# Editing a nanobody against a DUF3343 domain-containing protein

The site on the DUF3343 domain-containing protein of *Coprothermobacter proteolyticus* posed a problem of mixed chemistry. Loops with exposed backbone groups lay between a partly hydrophobic strand and a helix bearing glutamates, so a binder had to cover nonpolar surface while supplying partners for the polar groups it buried. All structures and binding effects described here were computed, and none was measured in a laboratory.

Target sequence: MEQHSTSGYYLITFPSVHHAMAFEDKARNGPLVFQLIPVPREISSSCGVAAKVQHITKEELLQLLREYNLSFSGVYFYADDGFSKPQRVL

Starting nanobody sequence: EVQLVESGGGLVQAGGSLGLSCSASGLTISGYIMGWYRQAPGKQREFVARISRGGDTFYADTVKGRFTISRDNAKNTVYLQMNSLKPEDTAVYYCSSAGINSPEYWGQGTLVTVSS

Predicted complex (target, then binder):
């Protein structure tokens, strides 16, 4: 359906590798489908690790990040076409 | 073949309660984050609730305190207990499964109608 779509995924960036590890520890057993990946070159983050988050809408993700009090530096949307530029959404 | 089959929908008066079930076959739900979504006529499908593999739950603000998601991995079944129902809860309710690098699976839905 239109708003809940498998048309892409989110990328969460962090101020440091330590922040990414803390995110993983806190979110590991929670309701978020994610995996840690190297930060894509086009993001130009200060951290070498990012979290790829799947199967979630923007609104769900933002609510979850707030409720779990998860620290991050940015959130980007990647369309599943493989070529669209990522869109910063937070 | 993966199938998620929702049941328990029906007509209920406002203020009432209804329990939904989602039976899975072709996948073992213990490996998946499971969820409930709903779609009212003319509206986009919206998130209702999620439950992690370990039982940690997450709810849309509009249903917090009224709805409870649970899972029974031994029965391969996910539940949604809906209390204090409002006419605004009228929708087709869908069960879903989510996993890392796995397709999202969806049921056919079960209709819940809440009369005023």
């Amino acid at each position: 359906m239109e708003q809940h779509s498998t048309s892409g995924y989110y990328l969460i960036t962090f101020p440091s590798v330590h922040h990414a590890m803390a995110f993983e520890d806190k979110a590991r057993n929670g309701p978020l489908v994610f995996q840690l990946i190297p930060v894509p070159r086009e993001i130009s983050s200060s951290c070498g690790v990012a979290a790829k988050v799947q199967h979630i809408t923007k609104e769900e993700l933002l609510q979850l990040l707030r409720e779990y009090n998860l620290s991050f530096s940015g959130v980007y949307f990647y369309a599943d076409d493989g070529f669209s530029k990522p869109q910063r959404v937070l | 073949e993966v199938q998620l089959v929702e049941s328990g929908g029906g007509l209920v008066q406002a203020g009432g309660s209804l329990g939904l079930s989602c039976s899975a076959s072709g996948l073992t739900i213990s490996g998946y984050i499971m969820g409930w979504y709903r779609q009212a006529p003319g509206k986009q499908r919206e998130f209702v609730a999620r439950i992690s593999r370990g039982g940690d739950t997450f709810y849309a603000d509009t249903v917090k305190g009224r709805f409870t998601i649970s899972r029974d991995n031994a029965k391969n079944t996910v539940y949604l207990q809906m209390n204090s129902l409002k006419p605004e809860d009228t929708a087709v309710y869908y069960c879903s499964s989510a996993g890392i690098n796995s397709p999202e699976y969806w049921g056919q839905g079960t209709l819940v109608t809440v009369s005023s």

Residues are numbered sequentially along each chain, without an antibody numbering scheme. In the starting model, the binder's CDR1 and CDR2 met the target loop around P31, and CDR3 lay against target H55 and the strand from V33 to Q35. The framework and part of CDR2 faced the helix carrying target E60 and E67.

## 1. R50D

Applied to the starting design, R50D was predicted to disfavor binding strongly. Binder R50, in CDR2, had formed a salt bridge with target E60, packed against P31 and donated hydrogen bonds to the backbones of P31 and H55. The variant could not be placed reliably on the target. Aspartate probably lacked the reach and the donors for these bonds, and it would have brought a like charge toward E60.

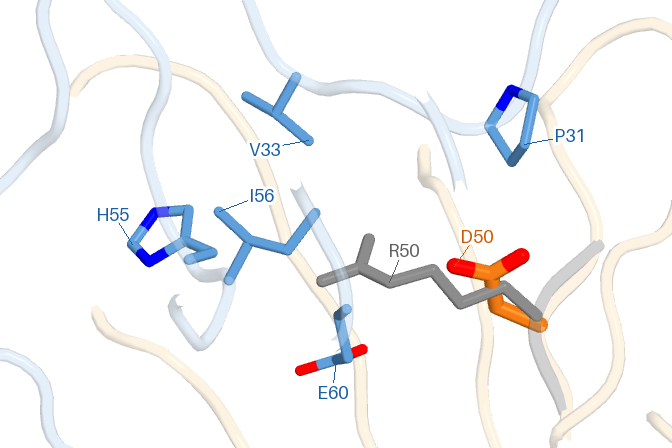
R50D overlaid on the earlier pose near target P31, H55 and E60, with the old side chain gray, the new one orange and target residues blue. The close-ups each come from a single predicted structure, whose polar contacts are dashed; only those that persist from model to model count as bonds in the text.

## 2. S52D

Checked in silico, S52D looked like a severe downgrade. The CDR2 serine had hydrogen-bonded to the backbone of target N29 while resting against G30 and P31. No dependable pose emerged with aspartate, which suggested that this close approach to the loop did not suit a larger, charged group.

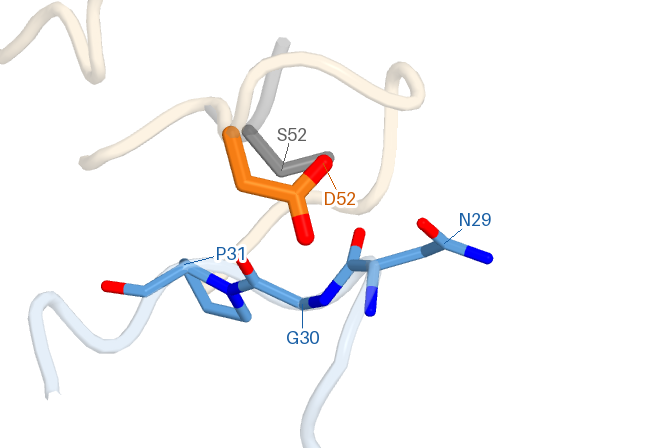
S52D overlaid on the earlier pose beside target N29, G30 and P31.

## 3. E104S

The prediction for E104S was affinity-neutral, and the starting design was retained. In CDR3, glutamate's packing against target H55 gave way to a serine hydrogen bond with the same residue, while binder I100 lost contact with target F34. These changes may have offset one another, and the negative charge appeared dispensable.

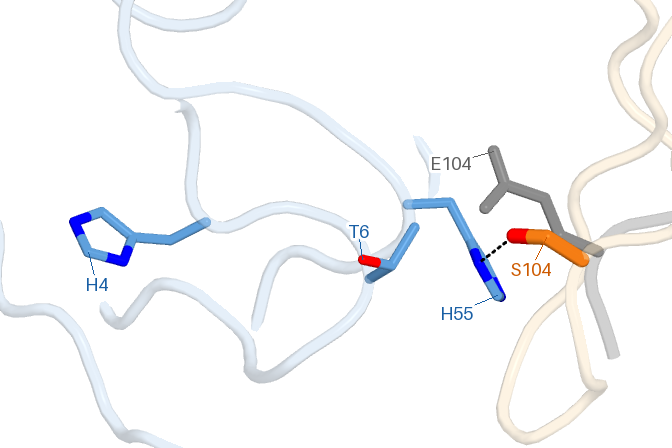
E104S with target H4, T6 and H55.

## 4. R50M+I100A

With R50M+I100A engineered into the binder, the target was expected to find it a far looser partner. Methionine kept much of arginine's length but could not reproduce its salt bridge to target E60 or its bonds to the backbone. In CDR3, alanine removed most of the side chain that had covered target V33 and F34. The complex was not modelled with confidence, and the two contributions could not be separated.

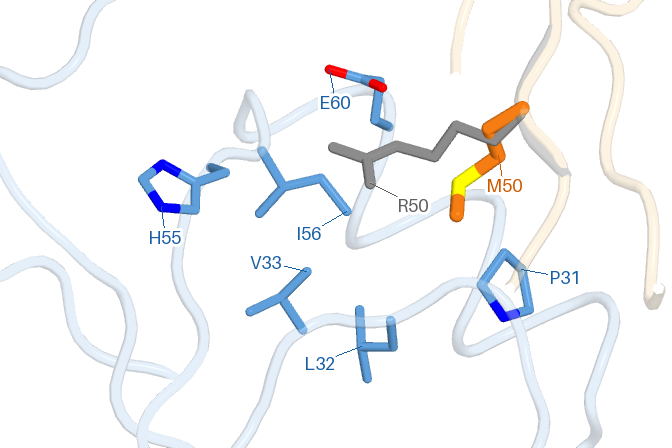
R50M overlaid on the earlier pose near target P31, H55 and E60.

## 5. I33V+G54A

Introduced together, I33V+G54A favored binding in the prediction, and this candidate became the best design so far. In CDR1, the shorter valine kept contact with target P31 and V33 but no longer reached L32. In CDR2, alanine packed against target N29, where glycine had made no consistent contact. The added methyl group may have extended coverage of the loop, or valine may have fitted more comfortably, but neither edit was tested alone.

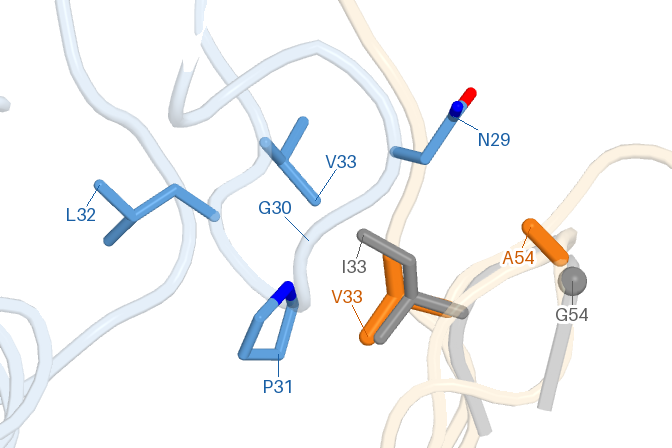
I33V+G54A along the target segment from N29 to V33.

## 6. S52L

On computational assessment, S52L appeared to be a large step down from the best design so far. Leucine removed the hydroxyl at a position that had bonded to the backbone of target N29 and lain against G30, and the binder's placement became uncertain. Since a charged and a nonpolar replacement had both fared poorly, the likely requirement was a small hydrogen-bonding side chain.

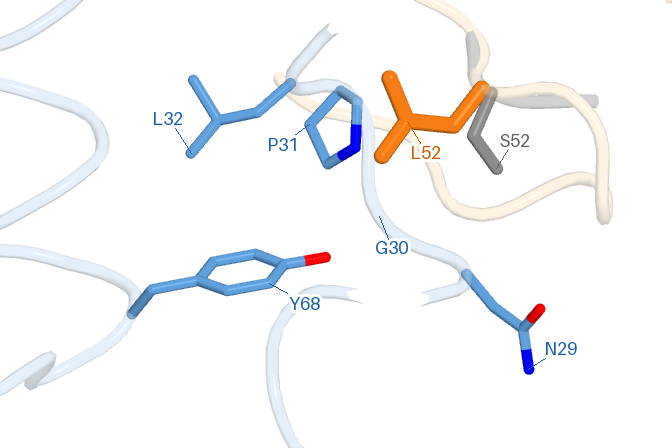
S52L overlaid on the earlier pose near target N29, G30, P31 and Y68.

## 7. A98G

A98G was predicted to be affinity-enhancing and was carried forward alongside I33V+G54A. The CDR3 alanine had packed against target H55, whereas glycine only grazed H55 and V33. Binder I100 also lost its packing against target V33. The contacts therefore did not explain the gain, although glycine's backbone freedom may have let the loop settle differently.

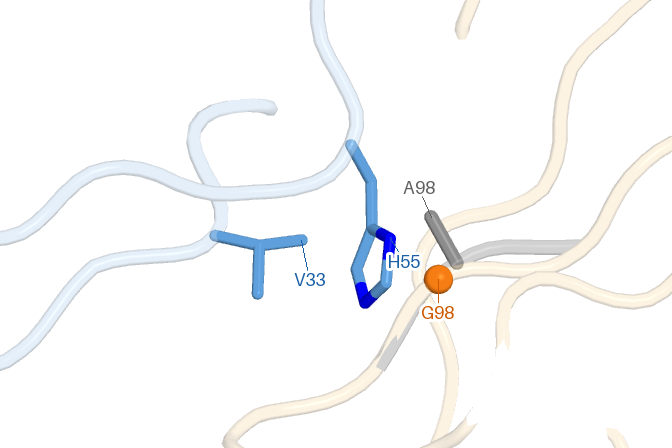
A98G with target V33 and H55.

## 8. N101P

Once given N101P, the binder was expected to hold the target much more loosely. The CDR3 asparagine had bonded to target Q35 and, through its own backbone, to Q54. No credible arrangement was found for the variant. Proline has neither a side-chain amide nor a backbone NH, and it restricts loop geometry, so it could have disturbed both bonds.

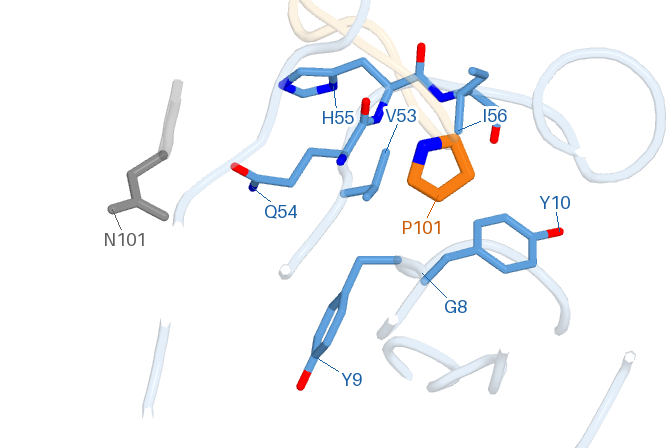
N101P overlaid on the earlier pose near target V53, Q54, H55 and I56.

## 9. R50H

Applied to the best design so far, R50H heavily disfavored binding in the model. Histidine can donate hydrogen bonds, but it is shorter than arginine and mostly uncharged at neutral pH. It was presumably unable to bridge target E60 and the backbones of P31 and H55, and the candidate had no well-defined pose.

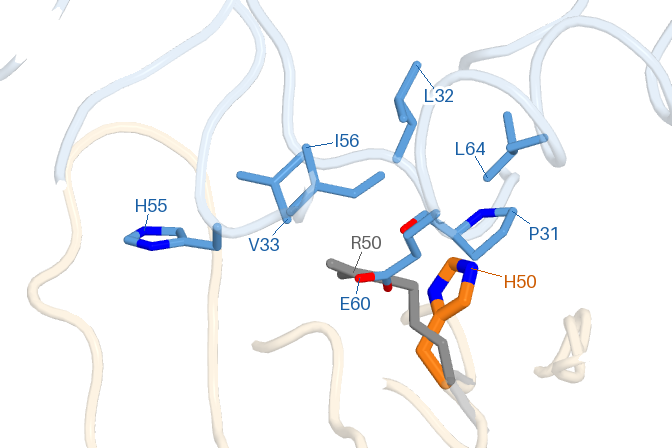
R50H overlaid on the earlier pose near target P31, H55, I56 and E60.

## 10. P103G

Examined in silico, P103G looked like a major downgrade. Both proline and glycine made only marginal contact with target H55, yet the binder shifted on the target. Direct contacts offered no explanation. The proline may instead have held CDR3 in a shape that presented its neighbors to the target.

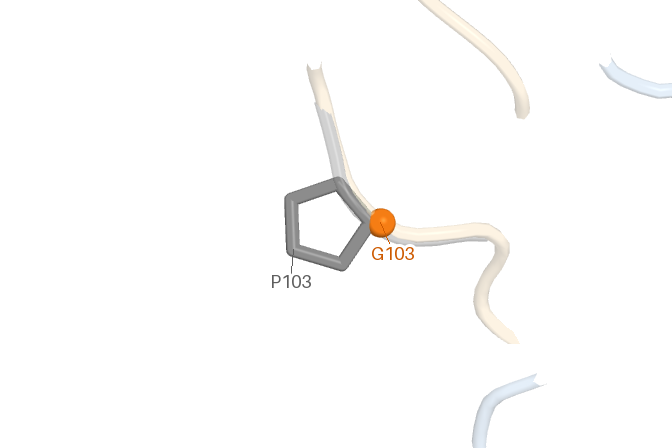
P103G, with no target residue close enough to be drawn.

## 11. S102R+E104L

The computed verdict on S102R+E104L was strongly affinity-reducing. Both CDR3 positions had addressed target H55, S102 through a backbone hydrogen bond and E104 through packing. The variant lacked a trustworthy pose. A bulky arginine might have displaced the backbone, or leucine might have suited the histidine poorly, but the pairing left the cause unresolved.

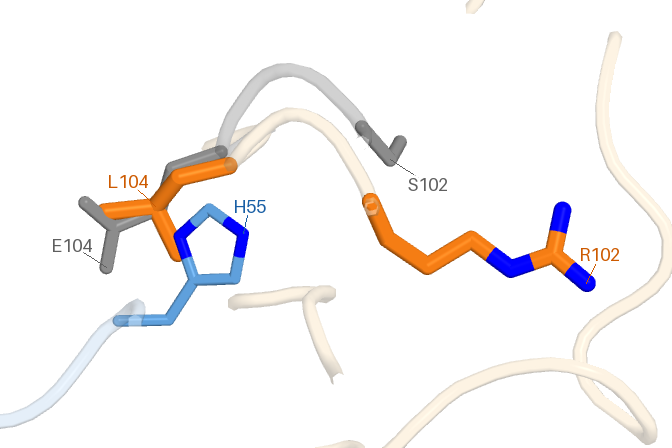
S102R+E104L overlaid on the earlier pose beside target H55.

## 12. R53I+E104Y

With R53I+E104Y in place, the target was predicted to find the binder a much weaker partner. Binder R53, in CDR2, had only brushed target R28, while E104 had rested on H55. The model could not settle on a binding mode. Tyrosine may have crowded the histidine, although an effect of isoleucine on the shape of CDR2 was also possible.

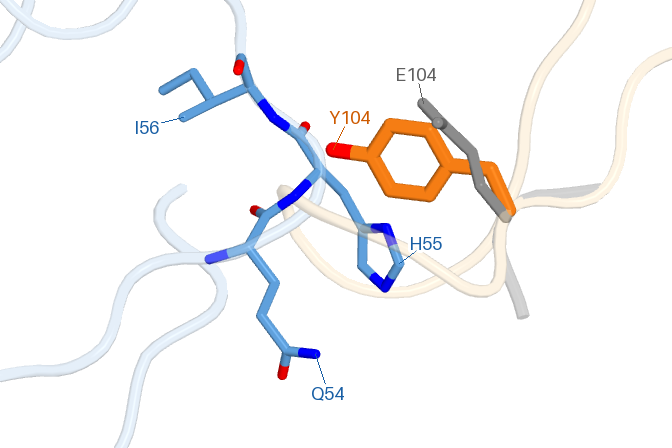
E104Y overlaid on the earlier pose near target Q54, H55 and I56.

## 13. S102D

Made alone, S102D was computed to disfavor binding sharply, and no reliable complex was obtained. The serine's hydrogen bond to target H55 had come from its backbone, which aspartate could in principle have preserved. The side chain evidently mattered too, perhaps because a small, neutral group allowed the loop to approach closely.

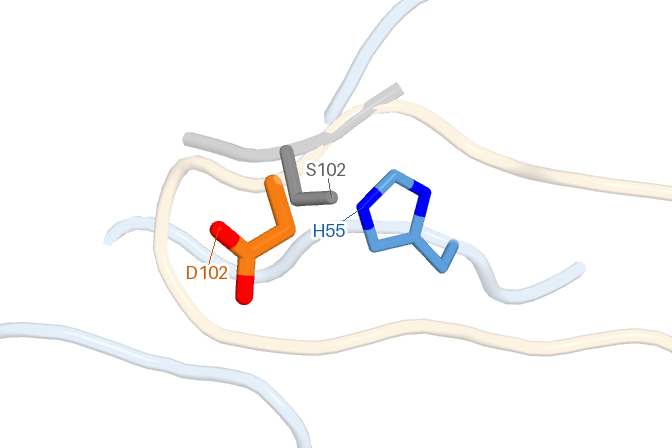
S102D overlaid on the earlier pose beside target H55.

## 14. S52Q+G99W

In silico, S52Q+G99W looked like a substantial loss for the binder. Glutamine lengthened the side chain that had fitted against target N29, G30 and P31, and tryptophan replaced a CDR3 glycine whose backbone had bonded to H55. The binder could no longer be positioned with confidence. Crowding was plausible at either position, so the loss could not be assigned to one edit.

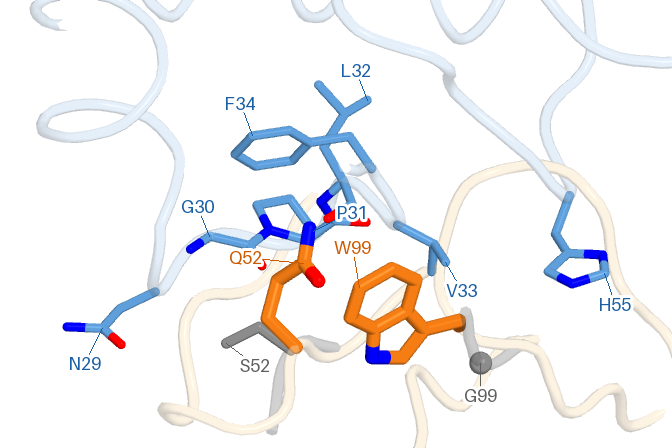
S52Q+G99W overlaid on the earlier pose near target N29, P31, V33 and H55.

## 15. N101H

N101H was classed as markedly affinity-reducing in the prediction. Unlike proline, histidine retained a backbone NH and a polar side chain, yet the pose was again unresolved. Together, the two results suggested that asparagine's particular size and geometry supported the bonds to target Q35 and Q54.

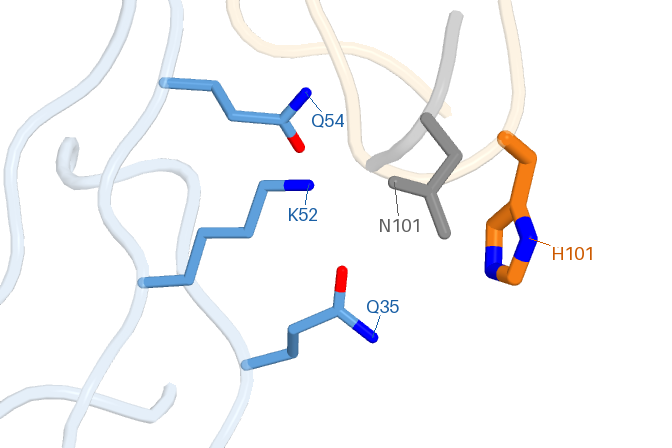
N101H overlaid on the earlier pose near target Q35, K52 and Q54.

## 16. G98L

With G98L built in, the target was expected to find the binder a tighter partner, and this candidate became the best design so far. Leucine packed against target H55, which glycine had scarcely reached. Elsewhere, binder R50 gained packing against target I56, I100 returned to target V33, and E104 formed a hydrogen bond with H55. Leucine may have seated the surrounding interface more fully. Size alone could not account for this, however, because glycine had outperformed alanine.

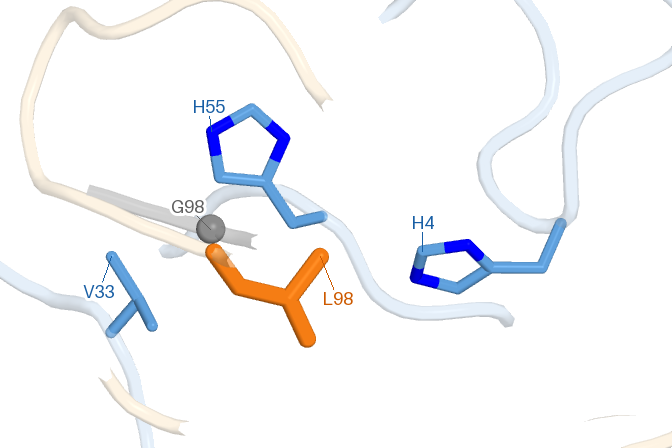
G98L with target H4, V33 and H55.

## 17. I100L

Applied to the best design so far, I100L was binding-neutral in the model and was not adopted. Leucine extended this CDR3 position's packing from target V33 to F34 and Q35, while binder S52 lost contact with target P31. Either hydrophobic isomer seemed to suit the strand, and wider contact brought no evident advantage.

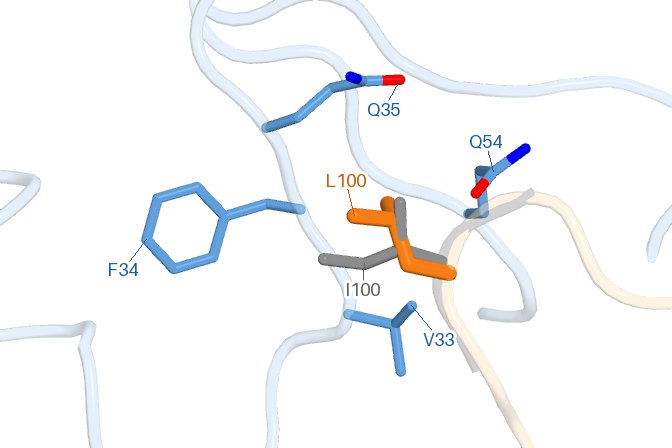
I100L with target V33, F34, Q35 and Q54.

## 18. R50Q+I100H

Evaluated computationally, R50Q+I100H looked like a steep downgrade, and its position on the target remained uncertain. Glutamine could still donate hydrogen bonds but had no charge to pair with target E60, while histidine put a polar ring where isoleucine had met target V33. Either could have contributed, although the result agreed with every other replacement of R50.

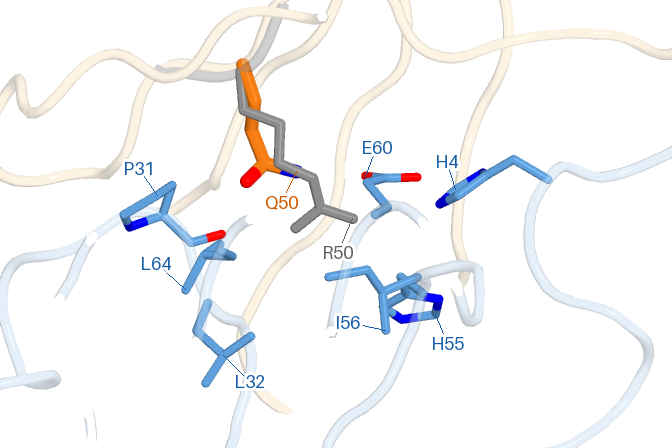
R50Q overlaid on the earlier pose near target P31, H55, I56 and E60.

## The final design and the preferences of the site

The best design overall was candidate 16, which differed from the start by I33V+G54A+A98L. It was predicted to bind far better than the starting nanobody, and its interface was modelled with confidence.

Final nanobody sequence: EVQLVESGGGLVQAGGSLGLSCSASGLTISGYVMGWYRQAPGKQREFVARISRAGDTFYADTVKGRFTISRDNAKNTVYLQMNSLKPEDTAVYYCSSLGINSPEYWGQGTLVTVSS

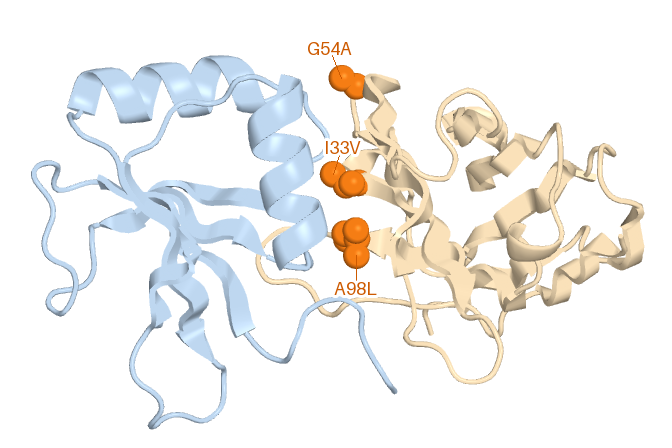
The whole final complex, with the target pale blue, the binder pale orange and the side chains changed by I33V+G54A+A98L as orange spheres.

The predictions favored a long, cationic hydrogen-bond donor at binder position 50, where arginine linked target E60 to the backbones of P31 and H55. Along the target loop from N29 to P31, they favored a small, polar serine at position 52, together with the paired V33 and A54 of the binder. Binder Y37, F47, F58, Y59 and K64 engaged the target helix but were never varied.

In CDR3, the predictions favored leucine at position 98 against target H55, isoleucine or leucine at 100 against target V33, and asparagine at 101 toward Q35 and Q54. Binder G99 and S102 bonded to H55 through their backbones, with P103 probably maintaining the loop's shape. Position 104 accepted glutamate or serine in the starting design.

The edits to avoid, on this computed evidence, were replacements of R50 or N101, larger side chains at 52, aspartate at 102 and glycine at 103. Bulky residues at 99, 102 and 104 also warranted caution, although they were examined only in combination with other edits.